# An antibody Fv against a Bacteroidota LytTR domain

This site on a LytTR family DNA-binding domain-containing protein from Bacteroidota poses a mixed chemical problem. A binder has to satisfy exposed strand backbone, a small polar turn, several basic side chains and a hydrophobic patch beside a helix. All structures and binding outcomes here are computed predictions, not measurements.

Target sequence: MSTFIYYAFTIAHLVLKDGEQIRVGLTMDELEEKLDPDDFFRVNRQHIIHVGSINSIQQYSSNKLRVVLKREPGREVVVSREKVPLFKQWLDK

Starting Fv: VH: QVQLVQSGAEVKKPGSSVKVSCKASGGTFSDYDYGWVRQAPGQGLEWMGVIDLSEGYTDYPQRFQGRVTITADESTATAYMELRSLRSDDTAVYYCARWLGGPGSGEWDYYWGQGTLVTVSS VL: DIQMTQSPSSLSASVGDRVTITCRASDMVYSVLNWYQHKPGEAPKLLIYSASNLYTGVPSRFSGSGSGTDFTLTINNLQPEDFATYYCQQLFDSPYSFGGGTKVEIK

This is the structural model for those sequences.
Amino acid sequence: MSTFIYYAFTIAHLVLKDGEQIRVGLTMDELEEKLDPDDFFRVNRQHIIHVGSINSIQQYSSNKLRVVLKREPGREVVVSREKVPLFKQWLDK
Amino acid sequence: QVQLVQSGAEVKKPGSSVKVSCKASGGTFSDYDYGWVRQAPGQGLEWMGVIDLSEGYTDYPQRFQGRVTITADESTATAYMELRSLRSDDTAVYYCARWLGGPGSGEWDYYWGQGTLVTVSS
Amino acid sequence: DIQMTQSPSSLSASVGDRVTITCRASDMVYSVLNWYQHKPGEAPKLLIYSASNLYTGVPSRFSGSGSGTDFTLTINNLQPEDFATYYCQQLFDSPYSFGGGTKVEIK
Repeated sequence: MSTFIYYAFTIAHLVLKDGEQIRVGLTMDELEEKLDPDDFFRVNRQHIIHVGSINSIQQYSSNKLRVVLKREPGREVVVSREKVPLFKQWLDK
Repeated sequence: QVQLVQSGAEVKKPGSSVKVSCKASGGTFSDYDYGWVRQAPGQGLEWMGVIDLSEGYTDYPQRFQGRVTITADESTATAYMELRSLRSDDTAVYYCARWLGGPGSGEWDYYWGQGTLVTVSS
Repeated sequence: DIQMTQSPSSLSASVGDRVTITCRASDMVYSVLNWYQHKPGEAPKLLIYSASNLYTGVPSRFSGSGSGTDFTLTINNLQPEDFATYYCQQLFDSPYSFGGGTKVEIK
């Protein structure tokens, strides 16, 4: 499932595997709480990703990782320093 | 033009400390990460640690047992690596390197200093 | 700690040959791996970042492939200036370890 959620223009946007975008009336916190944590991970304040959306994982800086998404490989999706240990644990599940 | 210019070669006695400097020119000093790598005679490259100036964060290998400290002085655009309690097997060429970003953070800049030979002998 | 095992430790090849160097991680590093060229008396040079991306100014005869734990640096049409030692480095999990190096000698 090549799906992710981003926050922009004061609202959350769900990007589906076909590239269709749906505005979602929930906050990012509410979405994080409702989504299955086995399949979704909140990488930063503005992005929640599905495990199936990941094309590759690269270095962003010495203590941050970048996720390259299958659908939008040019999008800057950065795992914050605080989230990196949890992200690694989530990947290893 | 981007350059990393390191301090000159040093000869040290066991038990002493060395502090190698790495002066950067070009770009905004604090935008970069600064890493340190060494190569002992006849050996491969060994990672010694890094400073992330934008986060104020450092990271070091446990194997140095807290003997290494990496710092930076923005006013002089200089990064430093201090290695304490020197041993003869710390004899090596020490390199600094800096880089800015990856995909999605702007231009990739990746530069190395010329190296600093540190010799530890009695 | 993640250990990086490079092979071969050295090789000899002729100008024009295709050379393949491998690097294996002891644990998953995804695509967070760089390749470097190091010549005597010079600083190391970045060749490949993030497993497969060619760094600016590096000749296109160099390429990187792989992900996860197994990685390959390929040099096509080997040139006299490619005589050097090559290193991989993982940057996924600290300490950011290097492989032991592969010395490439031109016959």

Numbering is sequential along each chain. At the start, the light chain lies along target I57–Q59 and reaches target L65, K88 and L91. The heavy chain surrounds the target's S62–N63 turn and meets target K64, R66 and R81. Each candidate is compared with its parent, the best design so far.

## The turn and the adjoining strand

Note on heavy-chain D33T/G104L: predicted binding drops sharply. Heavy-chain D33 hydrogen-bonds to the side chain and backbone of target S62, while heavy-chain G104 has no stable partner. The candidate cannot be placed reliably. Threonine may be a poor stand-in for the carboxylate, but the added leucine could also be responsible.

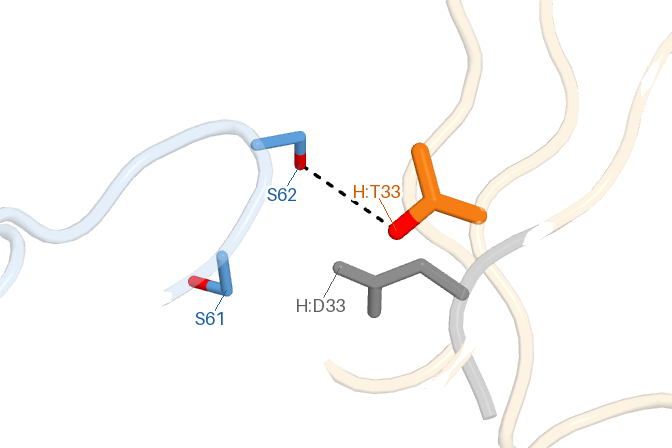
Heavy-chain D33T near target S61 and S62, with the old side chain gray, the new one orange and target residues blue. These views use one predicted model apiece and draw its polar contacts as dashes; the text counts only contacts that most of the models share.

The verdict on heavy-chain E55D/G102D with light-chain V32F is much weaker predicted binding. In the parent, heavy-chain E55 pairs with target K64, heavy-chain G102 grazes target Y60, and light-chain V32 sits against target I57–Q59. No dependable complex emerges, so crowding by phenylalanine and loss of glycine's flexibility are only possibilities.

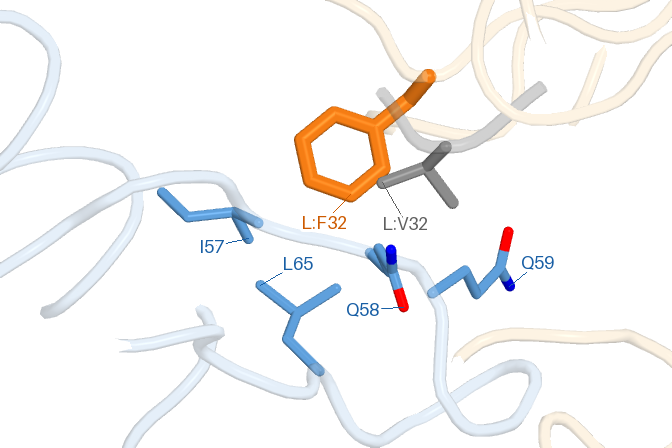
Light-chain V32F with target I57, Q58, Q59 and L65.

As for light-chain S50P/N53I/L91F, the binder is expected to bind less well. Proline still rests against target Q58, isoleucine brushes it as asparagine did, and phenylalanine keeps leucine's contact with target Q59. These contacts do not explain the decline, though the added hydrophobicity finds no new partner.

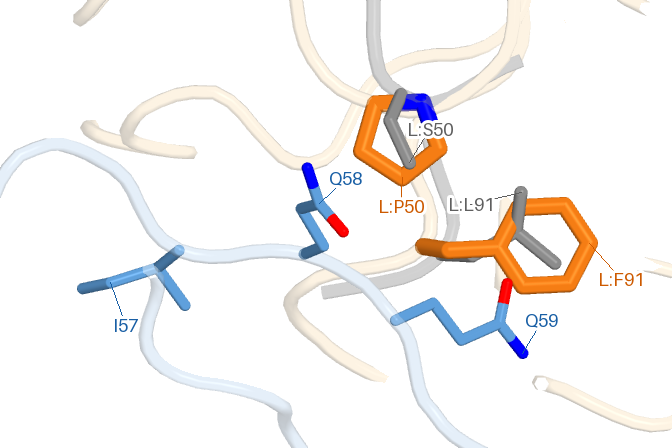
Light-chain S50P and L91F with target I57, Q58 and Q59.

With heavy-chain G101S and light-chain S31I/Y96I, modelled binding is far weaker. The parent's heavy-chain G101 only skims target Y60, but light-chain S31 pairs backbone to backbone with target I57, and light-chain Y96 hydrogen-bonds to the backbone of target S62. Isoleucine cannot replace that tyrosine hydroxyl, although without a credible pose the cause stays open.

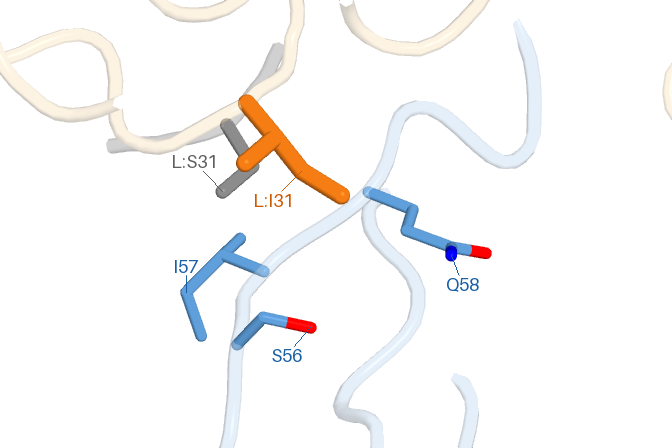
Light-chain S31I beside target S56, I57 and Q58.

## The basic side chains and the hydrophobic patch

For heavy-chain E55I/S105R, predicted binding goes down. Isoleucine gives up the salt bridge to target K64 and leans on target R81 instead. Arginine reaches target Y60, where serine had no lasting contact. The likely reading is that these contacts do not repay the loss of an acid among basic residues.

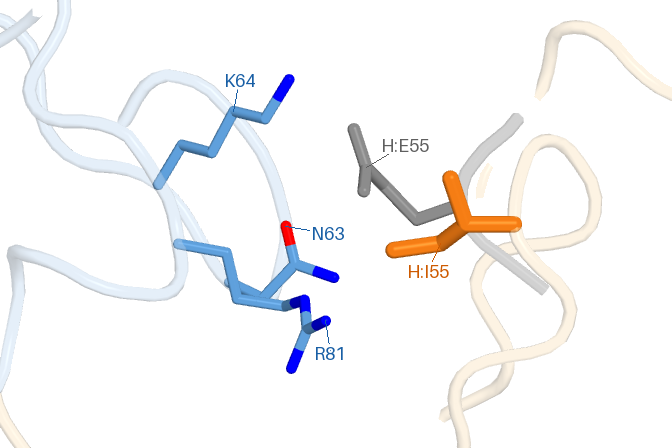
Heavy-chain E55I with target N63, K64 and R81.

The computed verdict on heavy-chain S105V with light-chain D93P is little change. Valine, like serine, stays off the target. Proline touches target K88 but loses aspartate's salt bridge, and hydrogen bonds from light-chain F92 and Y96 also disappear. New salt bridges may compensate: heavy-chain D52 pairs with target R81, and light-chain D27 with target K88, albeit close to the like charge of target D92. The starting design remains the parent.

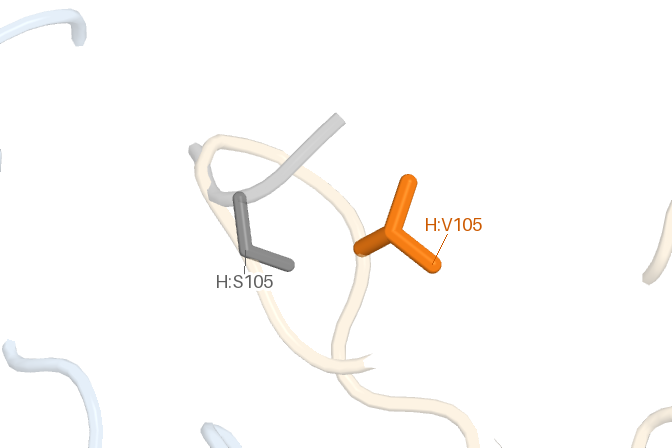
Heavy-chain S105V, with the old binder laid onto the new pose and no target residue close enough to draw.

As for light-chain Y30F/S31I, the binder ends up much weaker in the prediction. In the parent, the tyrosine covers target I57 and L91 next to the serine's backbone bond. The candidate has no trustworthy pose. Light-chain S31I has now accompanied this result twice, suggesting that a branched hydrophobe suits the strand edge poorly, though it is never tested alone.

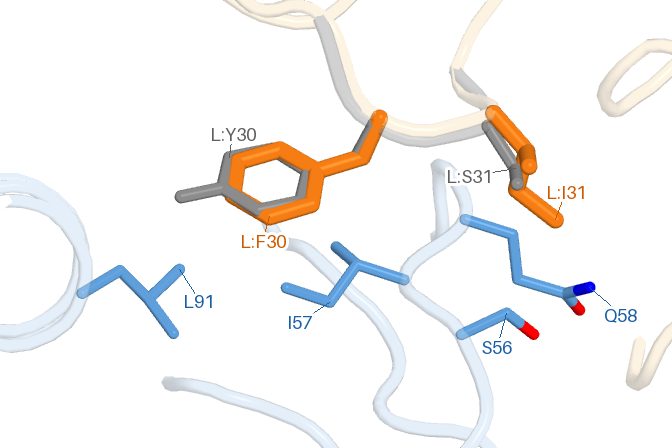
Light-chain Y30F/S31I with target S56, I57, Q58 and L91.

Following heavy-chain E55D/G101E/Y110A, the Fv is expected to bind about as tightly as its parent. The shorter acid at 55 trades target K64 for R81, which heavy-chain D52 also engages. Glutamate at 101 only grazes target Y60 and S61, and position 110 stays off the target. One charge pairing plausibly replaces another, and the parent is kept.

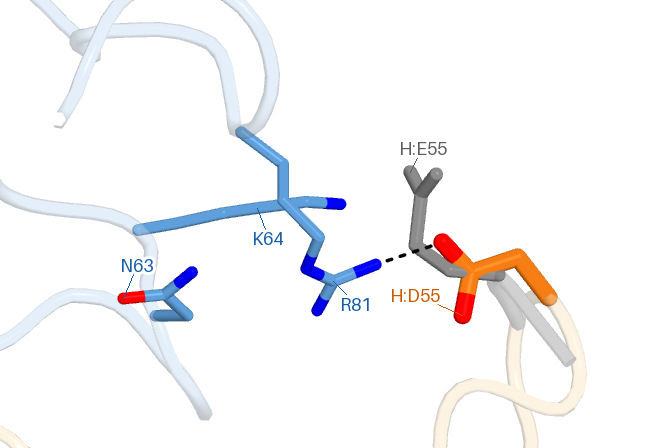
Heavy-chain E55D with target N63, K64 and R81.

Note on heavy-chain Y57Q with light-chain Y30L/F92I: modelled binding falls. Glutamine keeps tyrosine's contact with target R81 and adds a hydrogen bond. Leucine retains target L91 but loses I57, while isoleucine still meets target L65 and K88 without the backbone bond to K88. New hydrogen bonds elsewhere apparently do not make up for the coverage the aromatic rings provided.

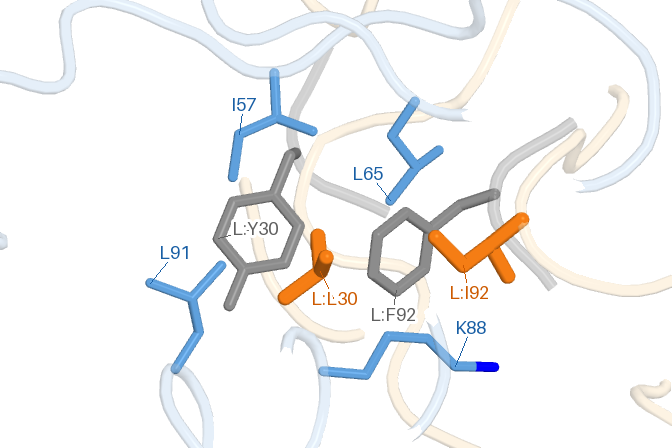
Light-chain Y30L/F92I with target I57, L65, K88 and L91.

## CDR-H3 and the residues around the turn

The verdict on heavy-chain G104R with light-chain N53S is improved predicted binding. Arginine forms a salt bridge with target E76, where glycine had no steady partner, and heavy-chain P103 settles against target Y60. Serine gives up asparagine's faint contact with target Q58. The new charge pair is a plausible cause, though it is not isolated. Both substitutions carry forward into a new parent.

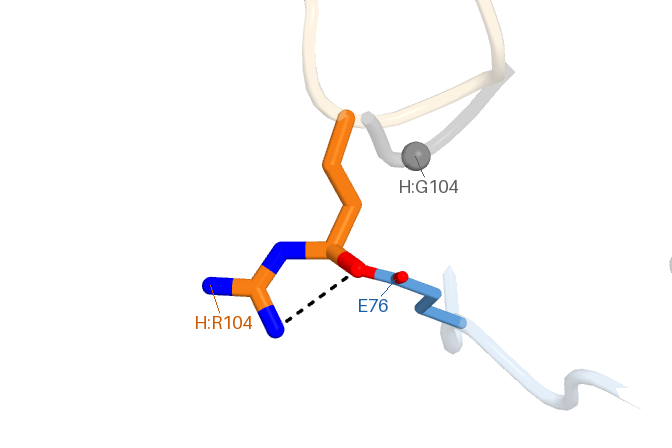
Heavy-chain G104R with target E76.

As for heavy-chain D33G/E55D, the model has it binding worse. Glycine abandons the hydrogen bonds to target S62. Glutamate at 55, which in this parent bridges target K64 and R81, gives way to an aspartate that keeps R81 and hydrogen-bonds to target N63. Heavy-chain D52 shifts from target N63 to S62. Since E55D appeared earlier in a neutral candidate, losing D33 is the stronger suspect.

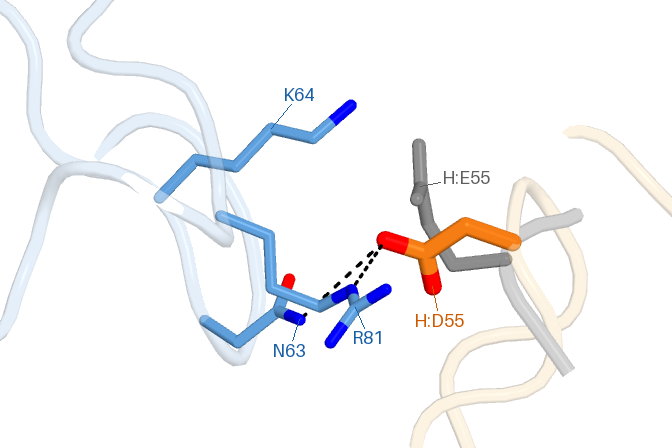
Heavy-chain E55D among target N63, K64 and R81.

After heavy-chain D33L/P103M/R104P, the Fv is predicted to bind far less tightly. The substitutions remove the carboxylate at target S62, the proline against target Y60 and the charge facing target E76. With no reliable placement for the candidate, these losses cannot be separated.

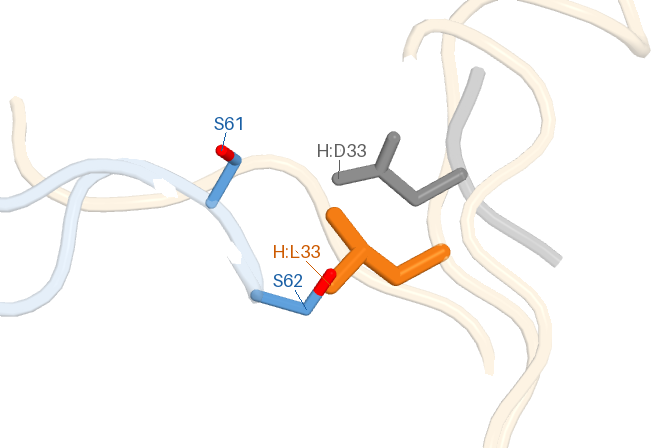
Heavy-chain D33L near target S61 and S62.

## The strand edge and its flanks

For heavy-chain G101H with light-chain Y30F/S31R, predicted binding goes up. Histidine lies against target Y60 and S61, where glycine hardly reached Y60. Phenylalanine preserves the contacts with target I57 and L91, so the tyrosine hydroxyl seems dispensable. Arginine keeps the backbone bond to target I57 and adds contact with target S56.

Heavy-chain E55, Y57 and P103 also gain contacts, while heavy-chain W99 and W108 lose some. Broader coverage of the strand may explain the improvement, and all three substitutions enter the new parent.

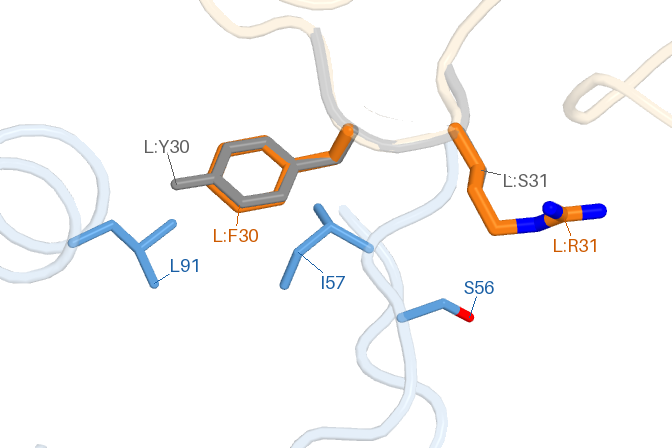
Light-chain Y30F/S31R with target S56, I57 and L91.

The computed verdict on heavy-chain E55P with light-chain F92Y/D93N is a large loss of binding. Proline forfeits the salt bridges to target K64 and R81, and asparagine reduces the one with target K88 to a hydrogen bond. Tyrosine preserves phenylalanine's contacts, while heavy-chain P103 leaves target Q59 and Y60. Neutralizing acids on both flanks probably costs more than adding the hydroxyl.

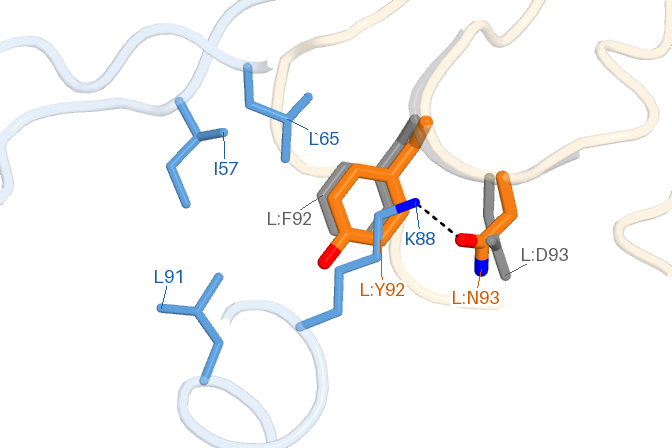
Light-chain F92Y/D93N with target I57, L65, K88 and L91.

As for heavy-chain E55D with light-chain R31L, expected binding is much worse. Aspartate holds target R81 but loses N63 and K64. Leucine still touches target S56, yet the backbone bond to target I57 is gone, and the contacts around the turn rearrange. This fits a dislike of hydrophobes at light-chain 31, though the shorter acid may contribute.

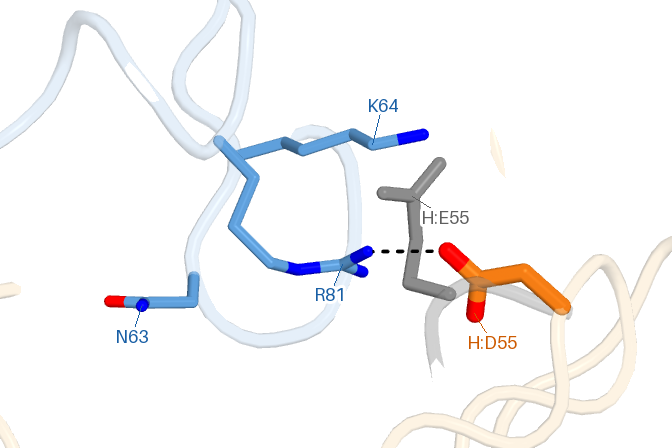
Heavy-chain E55D beside target N63, K64 and R81.

With heavy-chain V50Q/P103V and light-chain L91Y, the Fv is modelled to bind far less tightly. Glutamine adds a hydrogen bond to target S62, and tyrosine keeps leucine's contact with target Q59. Valine at 103 retains target Y60 but loses Q59 and the backbone bond to target R66. Heavy-chain D52 and E55 also leave target N63. Proline may be shaping the loop, or the larger residues may crowd the interface.

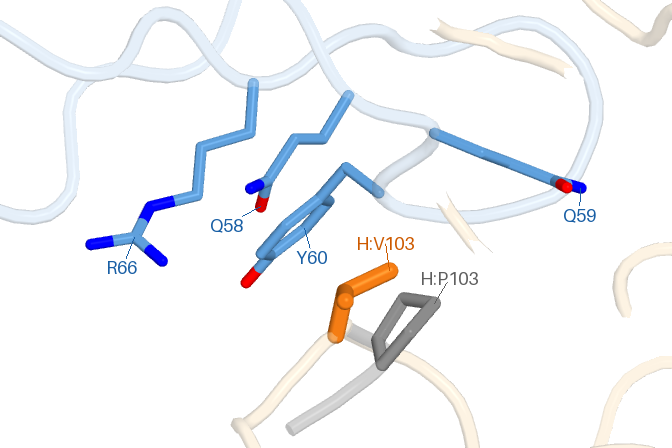
Heavy-chain P103V with target Q58, Q59, Y60 and R66.

Note on heavy-chain D33A/G102I: predicted binding falls steeply. Alanine cannot make aspartate's hydrogen bonds to target S62. Isoleucine replaces a glycine that, in this parent, pairs backbone to backbone with target Y60, and its bulk may disturb that arrangement. No convincing pose is available to tell these effects apart.

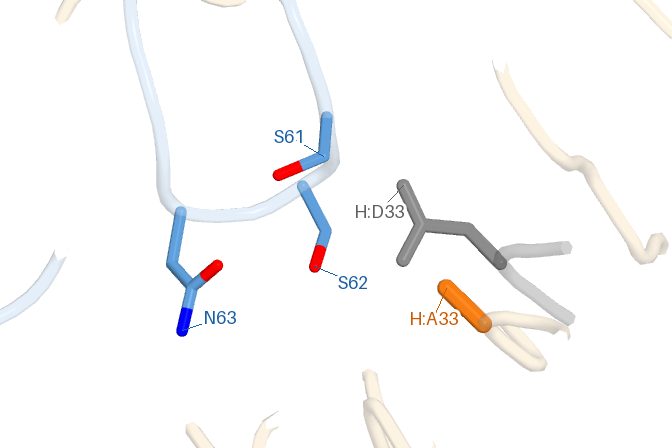
Heavy-chain D33A with target S61, S62 and N63.

## What this target wants

The best design carries heavy-chain G101H/G104R and light-chain Y30F/S31R/N53S. It is predicted to bind better than the start, with moderate confidence in its interface. The salt bridge from heavy-chain R104 to target E76 is not among its final contacts, so that pairing is uncertain.

Final Fv: VH: QVQLVQSGAEVKKPGSSVKVSCKASGGTFSDYDYGWVRQAPGQGLEWMGVIDLSEGYTDYPQRFQGRVTITADESTATAYMELRSLRSDDTAVYYCARWLHGPRSGEWDYYWGQGTLVTVSS VL: DIQMTQSPSSLSASVGDRVTITCRASDMVFRVLNWYQHKPGEAPKLLIYSASSLYTGVPSRFSGSGSGTDFTLTINNLQPEDFATYYCQQLFDSPYSFGGGTKVEIK

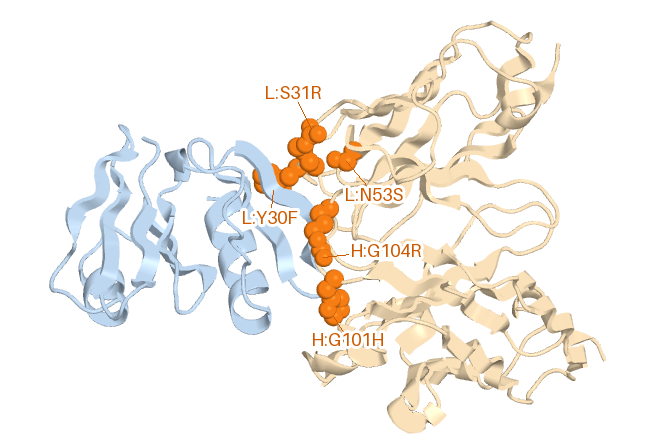
The final complex, with the target pale blue, the binder pale orange and side chains that differ from the start as orange spheres.

The predictions favor a polar pocket for the target's S62–N63 turn, built from heavy-chain D33 and D52 and light-chain Y96. They favor acids facing the basic flanks: glutamate at heavy-chain 55 can reach both target K64 and R81, and light-chain D93 meets target K88, although light-chain D27 may cover for it.

Along the strand, they favor heavy-chain H101, G102 and P103 against target Y60, with serine or arginine at light-chain 31 keeping the backbone bond to target I57. Aromatic rings at light-chain 30 and 92 appear to suit target I57, L65 and L91.

The changes to avoid are replacing heavy-chain D33, G102 or P103, neutralizing heavy-chain E55, placing a branched hydrophobe at light-chain 31, and enlarging light-chain V32 or L91 to an aromatic. Each appears only in candidates with weaker predicted binding, but always alongside other substitutions, so its individual cost remains an inference.